# Fitting a nanobody to the helices and loops of VapI

A site that mixes hydrophobic side chains with charges and exposed backbone poses a chemical problem: a binder must cover the greasy parts without leaving polar groups buried and unpaired. Here that site lies on the plasmid maintenance system antidote protein VapI, from Micrococcales, and the binder is a 119-residue nanobody. All structures and binding outcomes are computed predictions, not measurements.

Target: MPNRNGSTLLDRTVAGEVRAEIARHRDVSVSHIAEALDIRRATLSARLNGHVPFSPSLLSDVAQLLGTSASALTARAEALIANSDRASA

Starting binder: QVKLQESGGGLVQPGESLTLSCAVSVRISRFKMYGWYRQAPGKQREMVASIFKSGSSLYLDSVKGRFTVSRDNTKNTVKLQMNSLKPEDTAIYYCNAIETEDGSLVFYWGQGTQVTVSS

The predicted pose of the binder on its target:
């Protein structure tokens, strides 16, 4: 059983950026994306909520369905972390 | 063999409308998701609009409210209605179909149709 600290800050921030990207699309739900990927909704939800990290392949697949890329979403997440670090210094 | 054929492109003035069509060589229900992408010279291909089997749609922010993607199951086509066209919409527009094969996404692409909005 993974402990509650199994996801890193980066993993959770990436999940947040994926959630934000989905939210930009008014009529698109987690269920639509899960169906298009042939995975269970619960599997996708666990990644979106930050309980389990996205694998690189799943992140890439979700990003592509949303019209973006895993690299773009990861870069957004890293920028958010870098800005938070500057604010704390 | 899956074939996608776009039509309806052309030269228009700013503010005018165009309807793009994509004829699908297999039953349209074959794929869970279809999309319209565009590529302007010197730029990367970008998603413009996509439609799930349910009819729910995704849009690039700059086209929201102006473009509408739809599918016509009886005519086996995917359409993009483009209203209030702007010079920055000038690009080659590609239809695609998306499926999962062996746990990976597979994209099937058309050959593209040119849309030019005069400046």
């Amino acid at each position: 059983m993974p402990n509650r600290n199994g996801s890193t800050l980066l993993d959770r921030t990436v999940a947040g950026e994926v959630r934000a990207e989905i939210a930009r699309h008014r009529d698109v739900s987690v269920s639509h994306i899960a169906e298009a990927l042939d995975i269970r909704r619960a599997t996708l939800s666990a990644r979106l909520n930050g309980h389990v990290p996205f694998s690189p392949s799943l992140l890439s697949d979700v990003a592509q369905l949303l019209g973006t890329s895993a690299s773009a979403l990861t870069a957004r997440a890293e920028a958010l972390i870098a800005n938070s670090d500057r604010a704390s210094a | 063999q899956v074939k996608l054929q776009e039509s309806g492109g052309g030269l228009v003035q700013p503010g005018e409308s165009l309807t793009l069509s994509c004829a699908v060589s297999v039953r349209i229900s074959r794929f869970k998701m279809y999309g319209w992408y565009r590529q302007a010279p010197g730029k990367q291909r970008e998603m413009v609009a996509s439609i799930f089997k349910s009819g729910s749609s995704l849009y690039l922010d700059s086209v929201k409210g102006r473009f509408t993607v739809s599918r016509d199951n009886t005519k086996n086509t995917v359409k993009l209605q483009m209203n209030s066209l702007k010079p920055e919409d000038t690009a080659i527009y590609y239809c695609n179909a998306i499926e999962t094969e062996d746990g990976s996404l597979v994209f099937y692409w058309g050959q593209g149709t040119q849309v030019t909005v005069s400046s």

Numbering is sequential along each chain, with no antibody scheme. The binder's three variable loops, CDR1, CDR2 and CDR3, meet the target together with part of the framework. Each variant is built on the baseline, the best design so far, and its swaps carry forward only if it improves on that baseline.

## F52I + S54D

The binder bearing F52I + S54D is predicted to stick worse than the baseline. In CDR2, F52 lies against target V28, H32, I33 and A36, whereas isoleucine reaches only H32 and E35 in a shifted pose. Binder positions 54 and 56 both lose their hydrogen bonds to target H32. Either swap could be responsible.

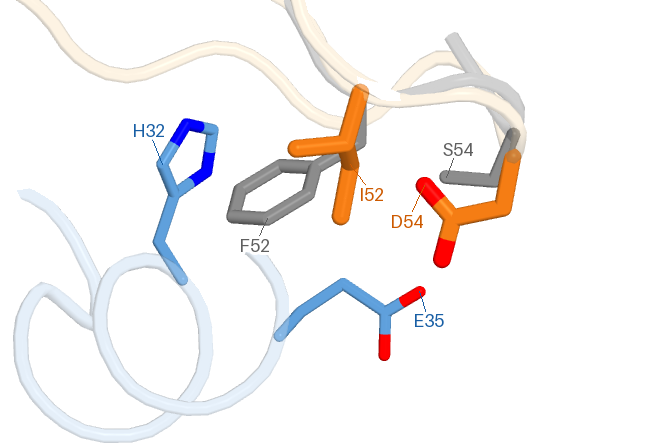
F52I + S54D near target H32 and E35, with the old binder laid onto the new pose, old side chains gray, new ones orange and target residues blue. The close-ups each come from a single predicted structure, whose polar contacts are dashed; only those that persist from model to model count as bonds in the text.

## K32Y + S54N

K32Y + S54N likely makes a looser binder, according to the model. In CDR1, K32 forms a salt bridge with target D38 and a hydrogen bond to the backbone of E35. Tyrosine keeps only the contact with target A36. Since binder N54 still bonds to target H32, the missing charge is the more plausible cause.

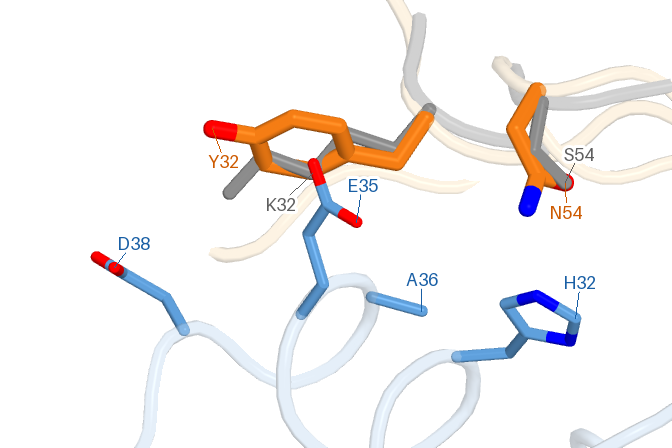
K32Y + S54N beside target H32, E35, A36 and D38.

## S54G + L105F + F107I

S54G + L105F + F107I leaves the predicted hold far looser. In the baseline's CDR3, L105 nestles among target L37, D61, Q64 and L65, while F107 rests on target Q64. A ring at 105 may be too bulky, but the variant has no reliable pose in which to check.

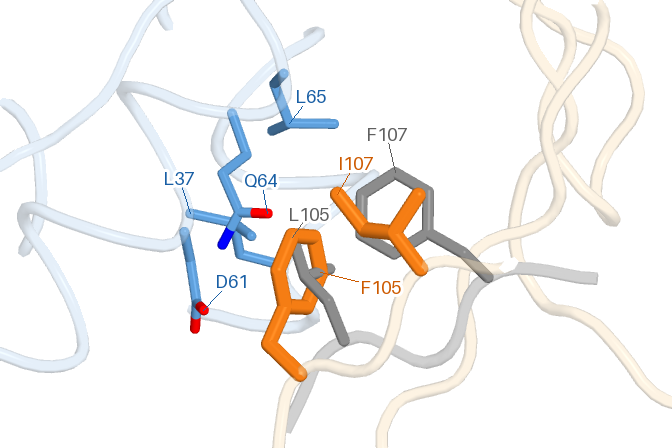
L105F + F107I with target L37, D61, Q64 and L65.

## K32Y + L58H + F107T

K32Y + L58H + F107T is a large predicted regression from the baseline. It removes the lysine that pairs with target D38, alters the CDR2 leucine touching target H25, V28 and L66, and takes the ring off target Q64. No dependable complex emerges, so the damage cannot be apportioned.

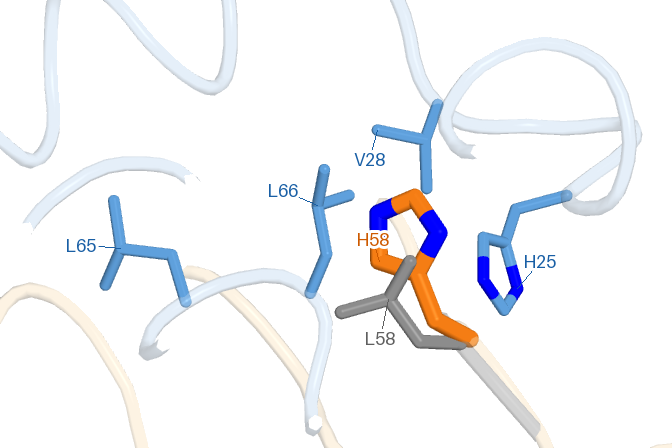
L58H laid onto the earlier pose, near target H25, V28, L65 and L66.

## L105I + F107Y

The binder with L105I + F107Y is expected to bind less avidly than the baseline. Y107 gains a hydrogen bond to target Q64, but I105 loses target Q64 and L65, keeping L37 and D61. Isoleucine branches closer to the backbone than leucine, which suggests that shape matters here as well as greasiness.

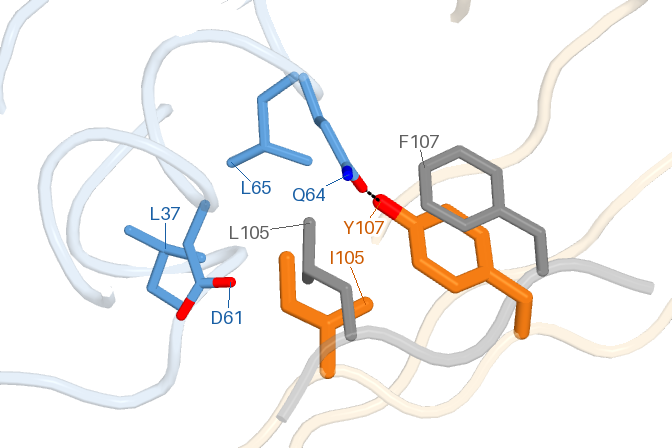
L105I + F107Y against target L37, D61, Q64 and L65.

## L105M + F107L

For L105M + F107L, the computed result is weaker binding. L107 still touches target Q64, but M105, like isoleucine, gives up target Q64 and L65. The pose shifts, bringing framework Y37 onto target L65 and G67 while pulling binder F52 off target V28. The new contacts apparently fail to repay the old.

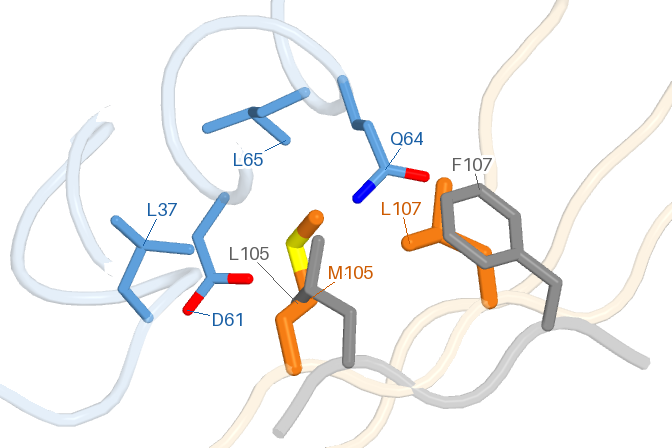
L105M + F107L beside target L37, D61, Q64 and L65.

## F52L + L58Y

The binder bearing F52L + L58Y is predicted to stick far worse. Both original CDR2 residues touch target V28, and the swaps shrink one while enlarging the other. Moving the aromatic ring may spoil their joint fit, though the modelled placement is too uncertain to show how.

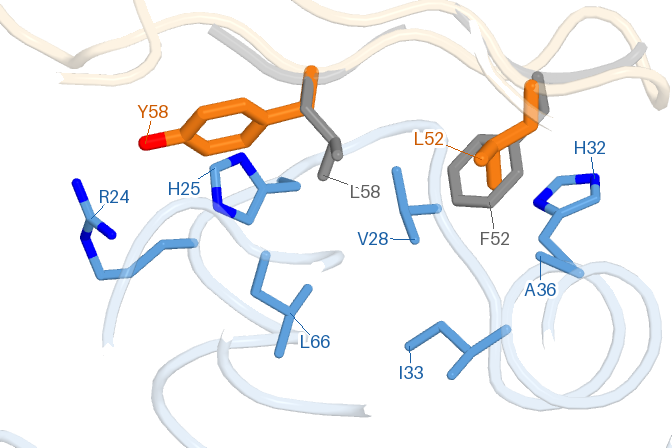
F52L + L58Y laid onto the earlier pose, around target H25, V28, H32, I33, A36 and L66.

## L105Y + F107Y

In the model, L105Y + F107Y makes a far looser binder, with no trustworthy pose. F107Y does less harm when paired with isoleucine at 105, so suspicion falls on Y105. The space by target L37 and L65 probably accommodates a ring poorly.

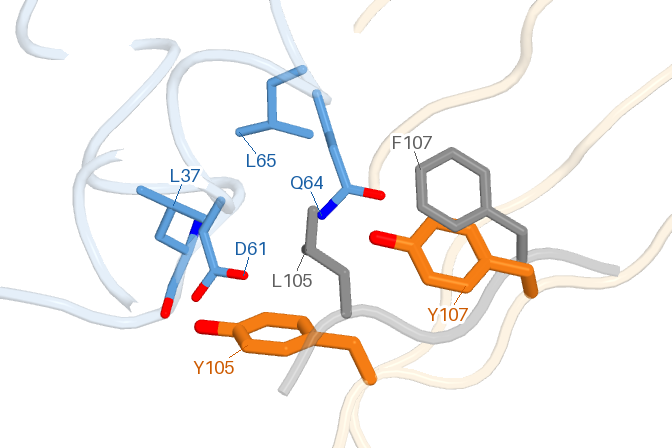
L105Y + F107Y laid onto the earlier pose, by target L37, D61, Q64 and L65.

## F52Y + T100Q

F52Y + T100Q leaves the computed hold much looser. Tyrosine adds a hydroxyl near target V28, I33 and A36, and glutamine replaces the CDR3 threonine that bonds to the backbone of target A36. Burying an unpaired hydroxyl could be costly, but without a settled pose this remains conjecture.

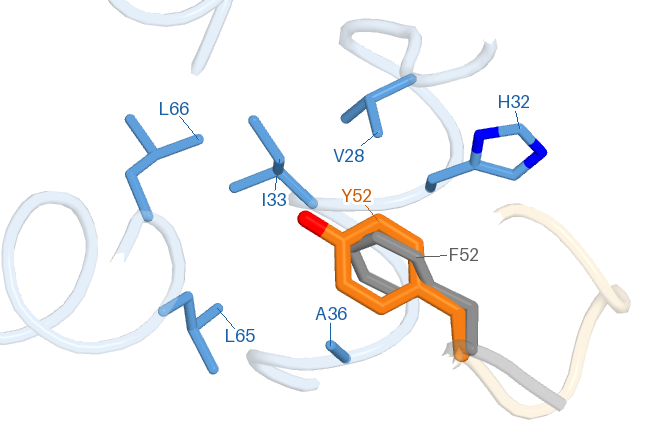
F52Y laid onto the earlier pose, among target V28, H32, I33, A36, L65 and L66.

## L58H + T100H

L58H + T100H registers as a predicted regression. H58 touches target D27 and V28, leaving H25 and L66. H100 trades the backbone bond at target A36 for contact with L37 and D38. The binder also shifts, and its F52 leaves target V28, so the cost may be spread across the interface.

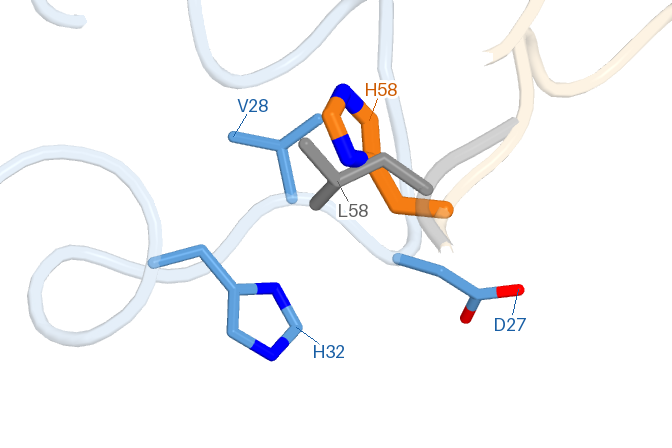
L58H near target D27, V28 and H32, with the old binder laid onto the new pose.

## S56K + T100Q

The binder with S56K + T100Q is expected to bind less avidly. In CDR2, S56 hydrogen-bonds to target H32 and the backbone of D27, whereas lysine merely leans on H32. Q100 finds the backbone of target L37, but the pose moves and binder F52 loses target V28 and I33. Position 56 may lack room for a long chain.

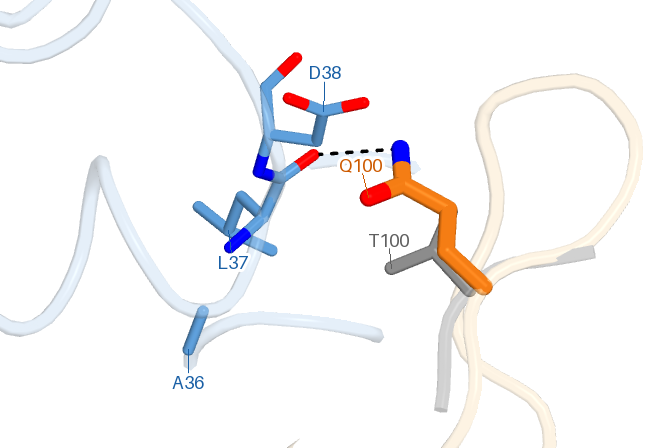
T100Q beside target A36, L37 and D38.

## S56R + T100L

Weaker binding is computed for S56R + T100L. Arginine, like lysine, rests on target H32 without the serine's hydrogen bonds. L100 touches target L37 and D38 but has no side-chain group to bond with backbone. Binder F52 again slides off target V28 and I33, consistent with crowding at 56.

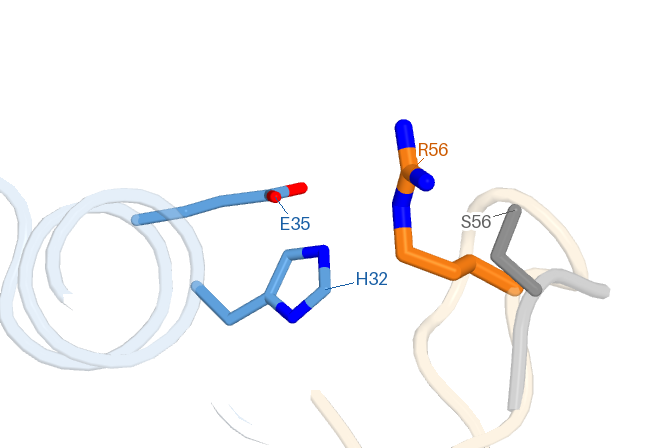
S56R near target H32 and E35, with the old binder laid onto the new pose.

## L58Q + F107S

The binder bearing L58Q + F107S is predicted to stick better, and it becomes the baseline. Q58 stays against target H25 and V28 while adding hydrogen bonds to H25 and the backbone of L65. S107 replaces ring contact with a hydrogen bond to target Q64. Glutamine seems well suited to a spot offering both greasy surface and polar partners, although neither swap is tested alone.

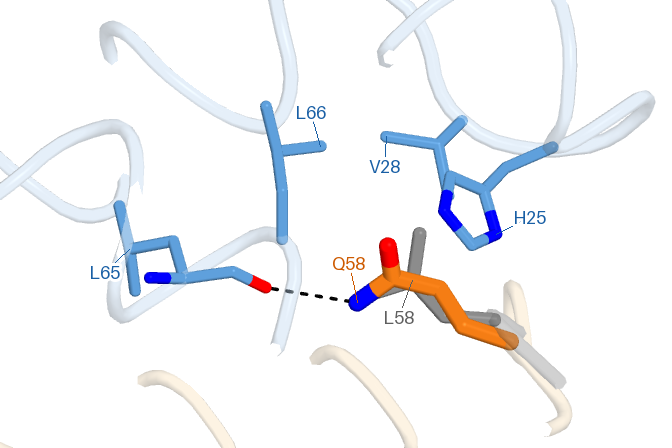
L58Q with target H25, V28, L65 and L66.

## K32R + S56N + I98Q

K32R + S56N + I98Q is expected to make a far looser binder than the new baseline. The swaps reshape the charge facing target D38, enlarge the residue beside target D27 and H32, and put an amide where CDR3's I98 touches target Q64 and L65. The model finds no convincing arrangement, leaving the cause unresolved.

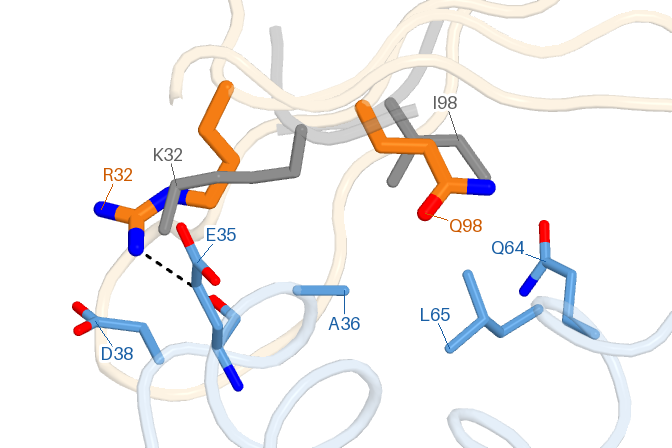
K32R + I98Q with target E35, A36, D38, Q64 and L65.

## M33L + S57T + T100K

M33L + S57T + T100K leaves the predicted hold tighter, and all three swaps carry forward. In CDR1, L33 preserves contact with target L65. In CDR2, T57 hydrogen-bonds to target D27, which serine only grazes. K100 moves its position's backbone bond from target A36 to L37. Together these changes appear to outweigh losses that include the bonds from binder K32 to target E35 and from binder S54 to target H32.

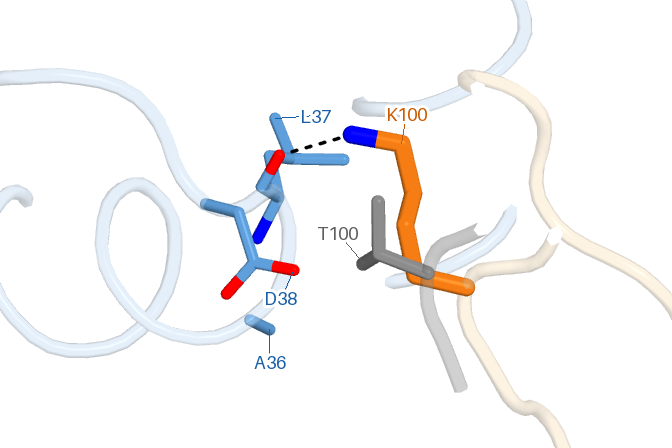
T100K beside target A36, L37 and D38.

## S54G + S56A

S54G + S56A is a predicted improvement and becomes the baseline. S54 by now hardly reaches target H32, so glycine sacrifices little. A56 still sits against target D27 and H32 but forfeits the hydrogen bonds to them. The contacts do not explain the gain; perhaps those bonds barely repay the cost of stripping water from the serine.

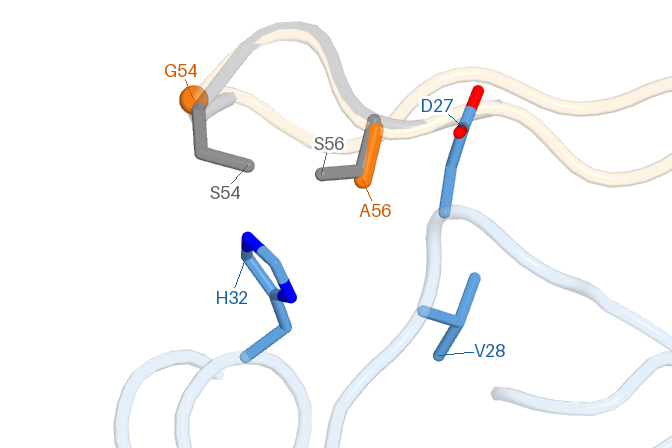
S54G + S56A near target D27, V28 and H32.

## F31L + Y34V + D102R

The binder with F31L + Y34V + D102R is expected to bind about as avidly as the baseline, so the swaps are dropped. Neither the two CDR1 positions nor 102 in CDR3 steadily touches the target, before or after. Added contacts elsewhere, such as binder F52 and I98 on target L65, bring no evident benefit.

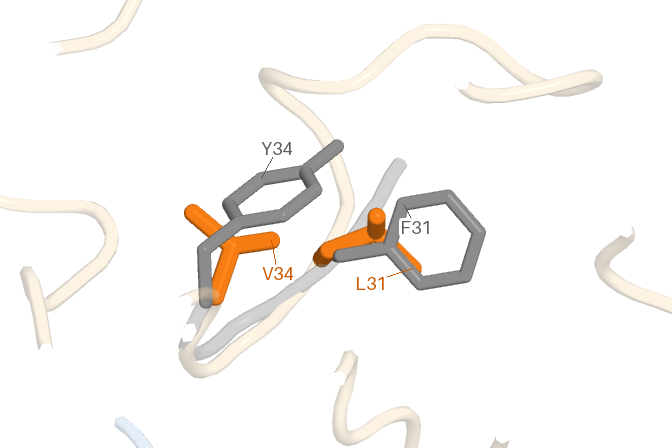
F31L + Y34V, with no target residue close enough to draw.

## F31L + Y34V

For F31L + Y34V, computed binding is essentially unaltered, and the baseline stands. Both positions remain out of steady contact, and a new salt bridge from binder K100 to target D38 yields no clear gain. Comparison with the previous variant suggests that D102R matters little too.

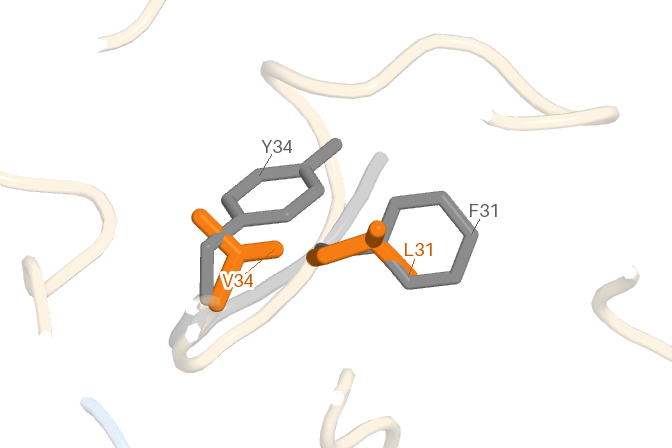
F31L + Y34V in close-up, with no target residue within drawing range.

## I28L + E101L

The binder bearing I28L + E101L is predicted to stick about as well as the baseline, which is retained. Position 28 in CDR1 and position 101 in CDR3 make no lasting target contact in either form, which plausibly explains the indifference. Binder F52 regains target H32 without apparent effect.

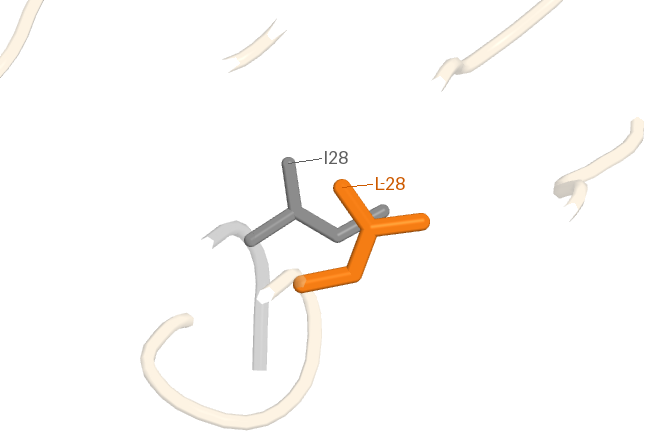
I28L, with no target residue near enough to show.

## The resulting design

The best design overall is the S54G + S56A variant, which carries M33L + S54G + S56A + S57T + L58Q + T100K + F107S. It is predicted to bind far better than the start, through a confidently modelled interface.

Final binder: QVKLQESGGGLVQPGESLTLSCAVSVRISRFKLYGWYRQAPGKQREMVASIFKGGATQYLDSVKGRFTVSRDNTKNTVKLQMNSLKPEDTAIYYCNAIEKEDGSLVSYWGQGTQVTVSS

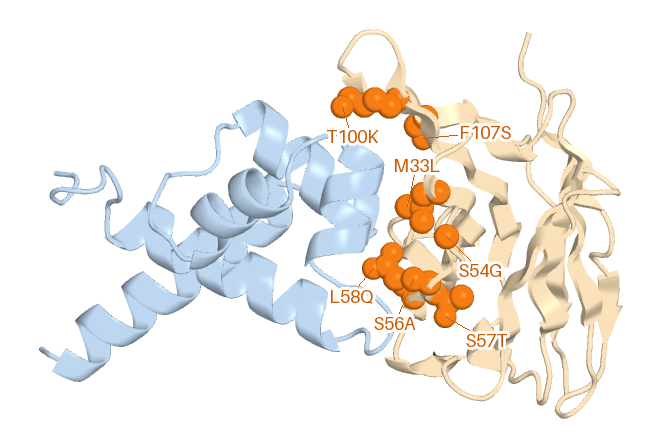
The whole final complex, with the target pale blue, the binder pale orange and side chains that differ from the start as orange spheres.

## What this target wants from a binder

The predictions favor hydrophobic anchors of particular shapes: phenylalanine at binder 52 against target V28 and A36, and leucine at 105 among target L37, D61, Q64 and L65. Binder L33, M47 and I98 extend that cover along target Q64 to G67.

They also favor well-placed polar partners. Binder K32 pairs with target D38, and the binder's framework D61 with target R24. Glutamine at 58 and lysine at 100 bond to the target backbone at L65 and L37, respectively. Near target D27 and H32, small residues do best, with glycine at 54 and alanine at 56. Binder T57 and S107 arrive in improved variants, but their hydrogen bonds do not persist in the final model.

The predictions argue against rings at 105 or 58, long cationic chains at 56, replacing F52 and removing the charge at 32. Because the swaps come in groups, each warning is an inference. The swaps tried at binder 28, 31, 34, 101 and 102, which make no steady target contact, offer little predicted gain.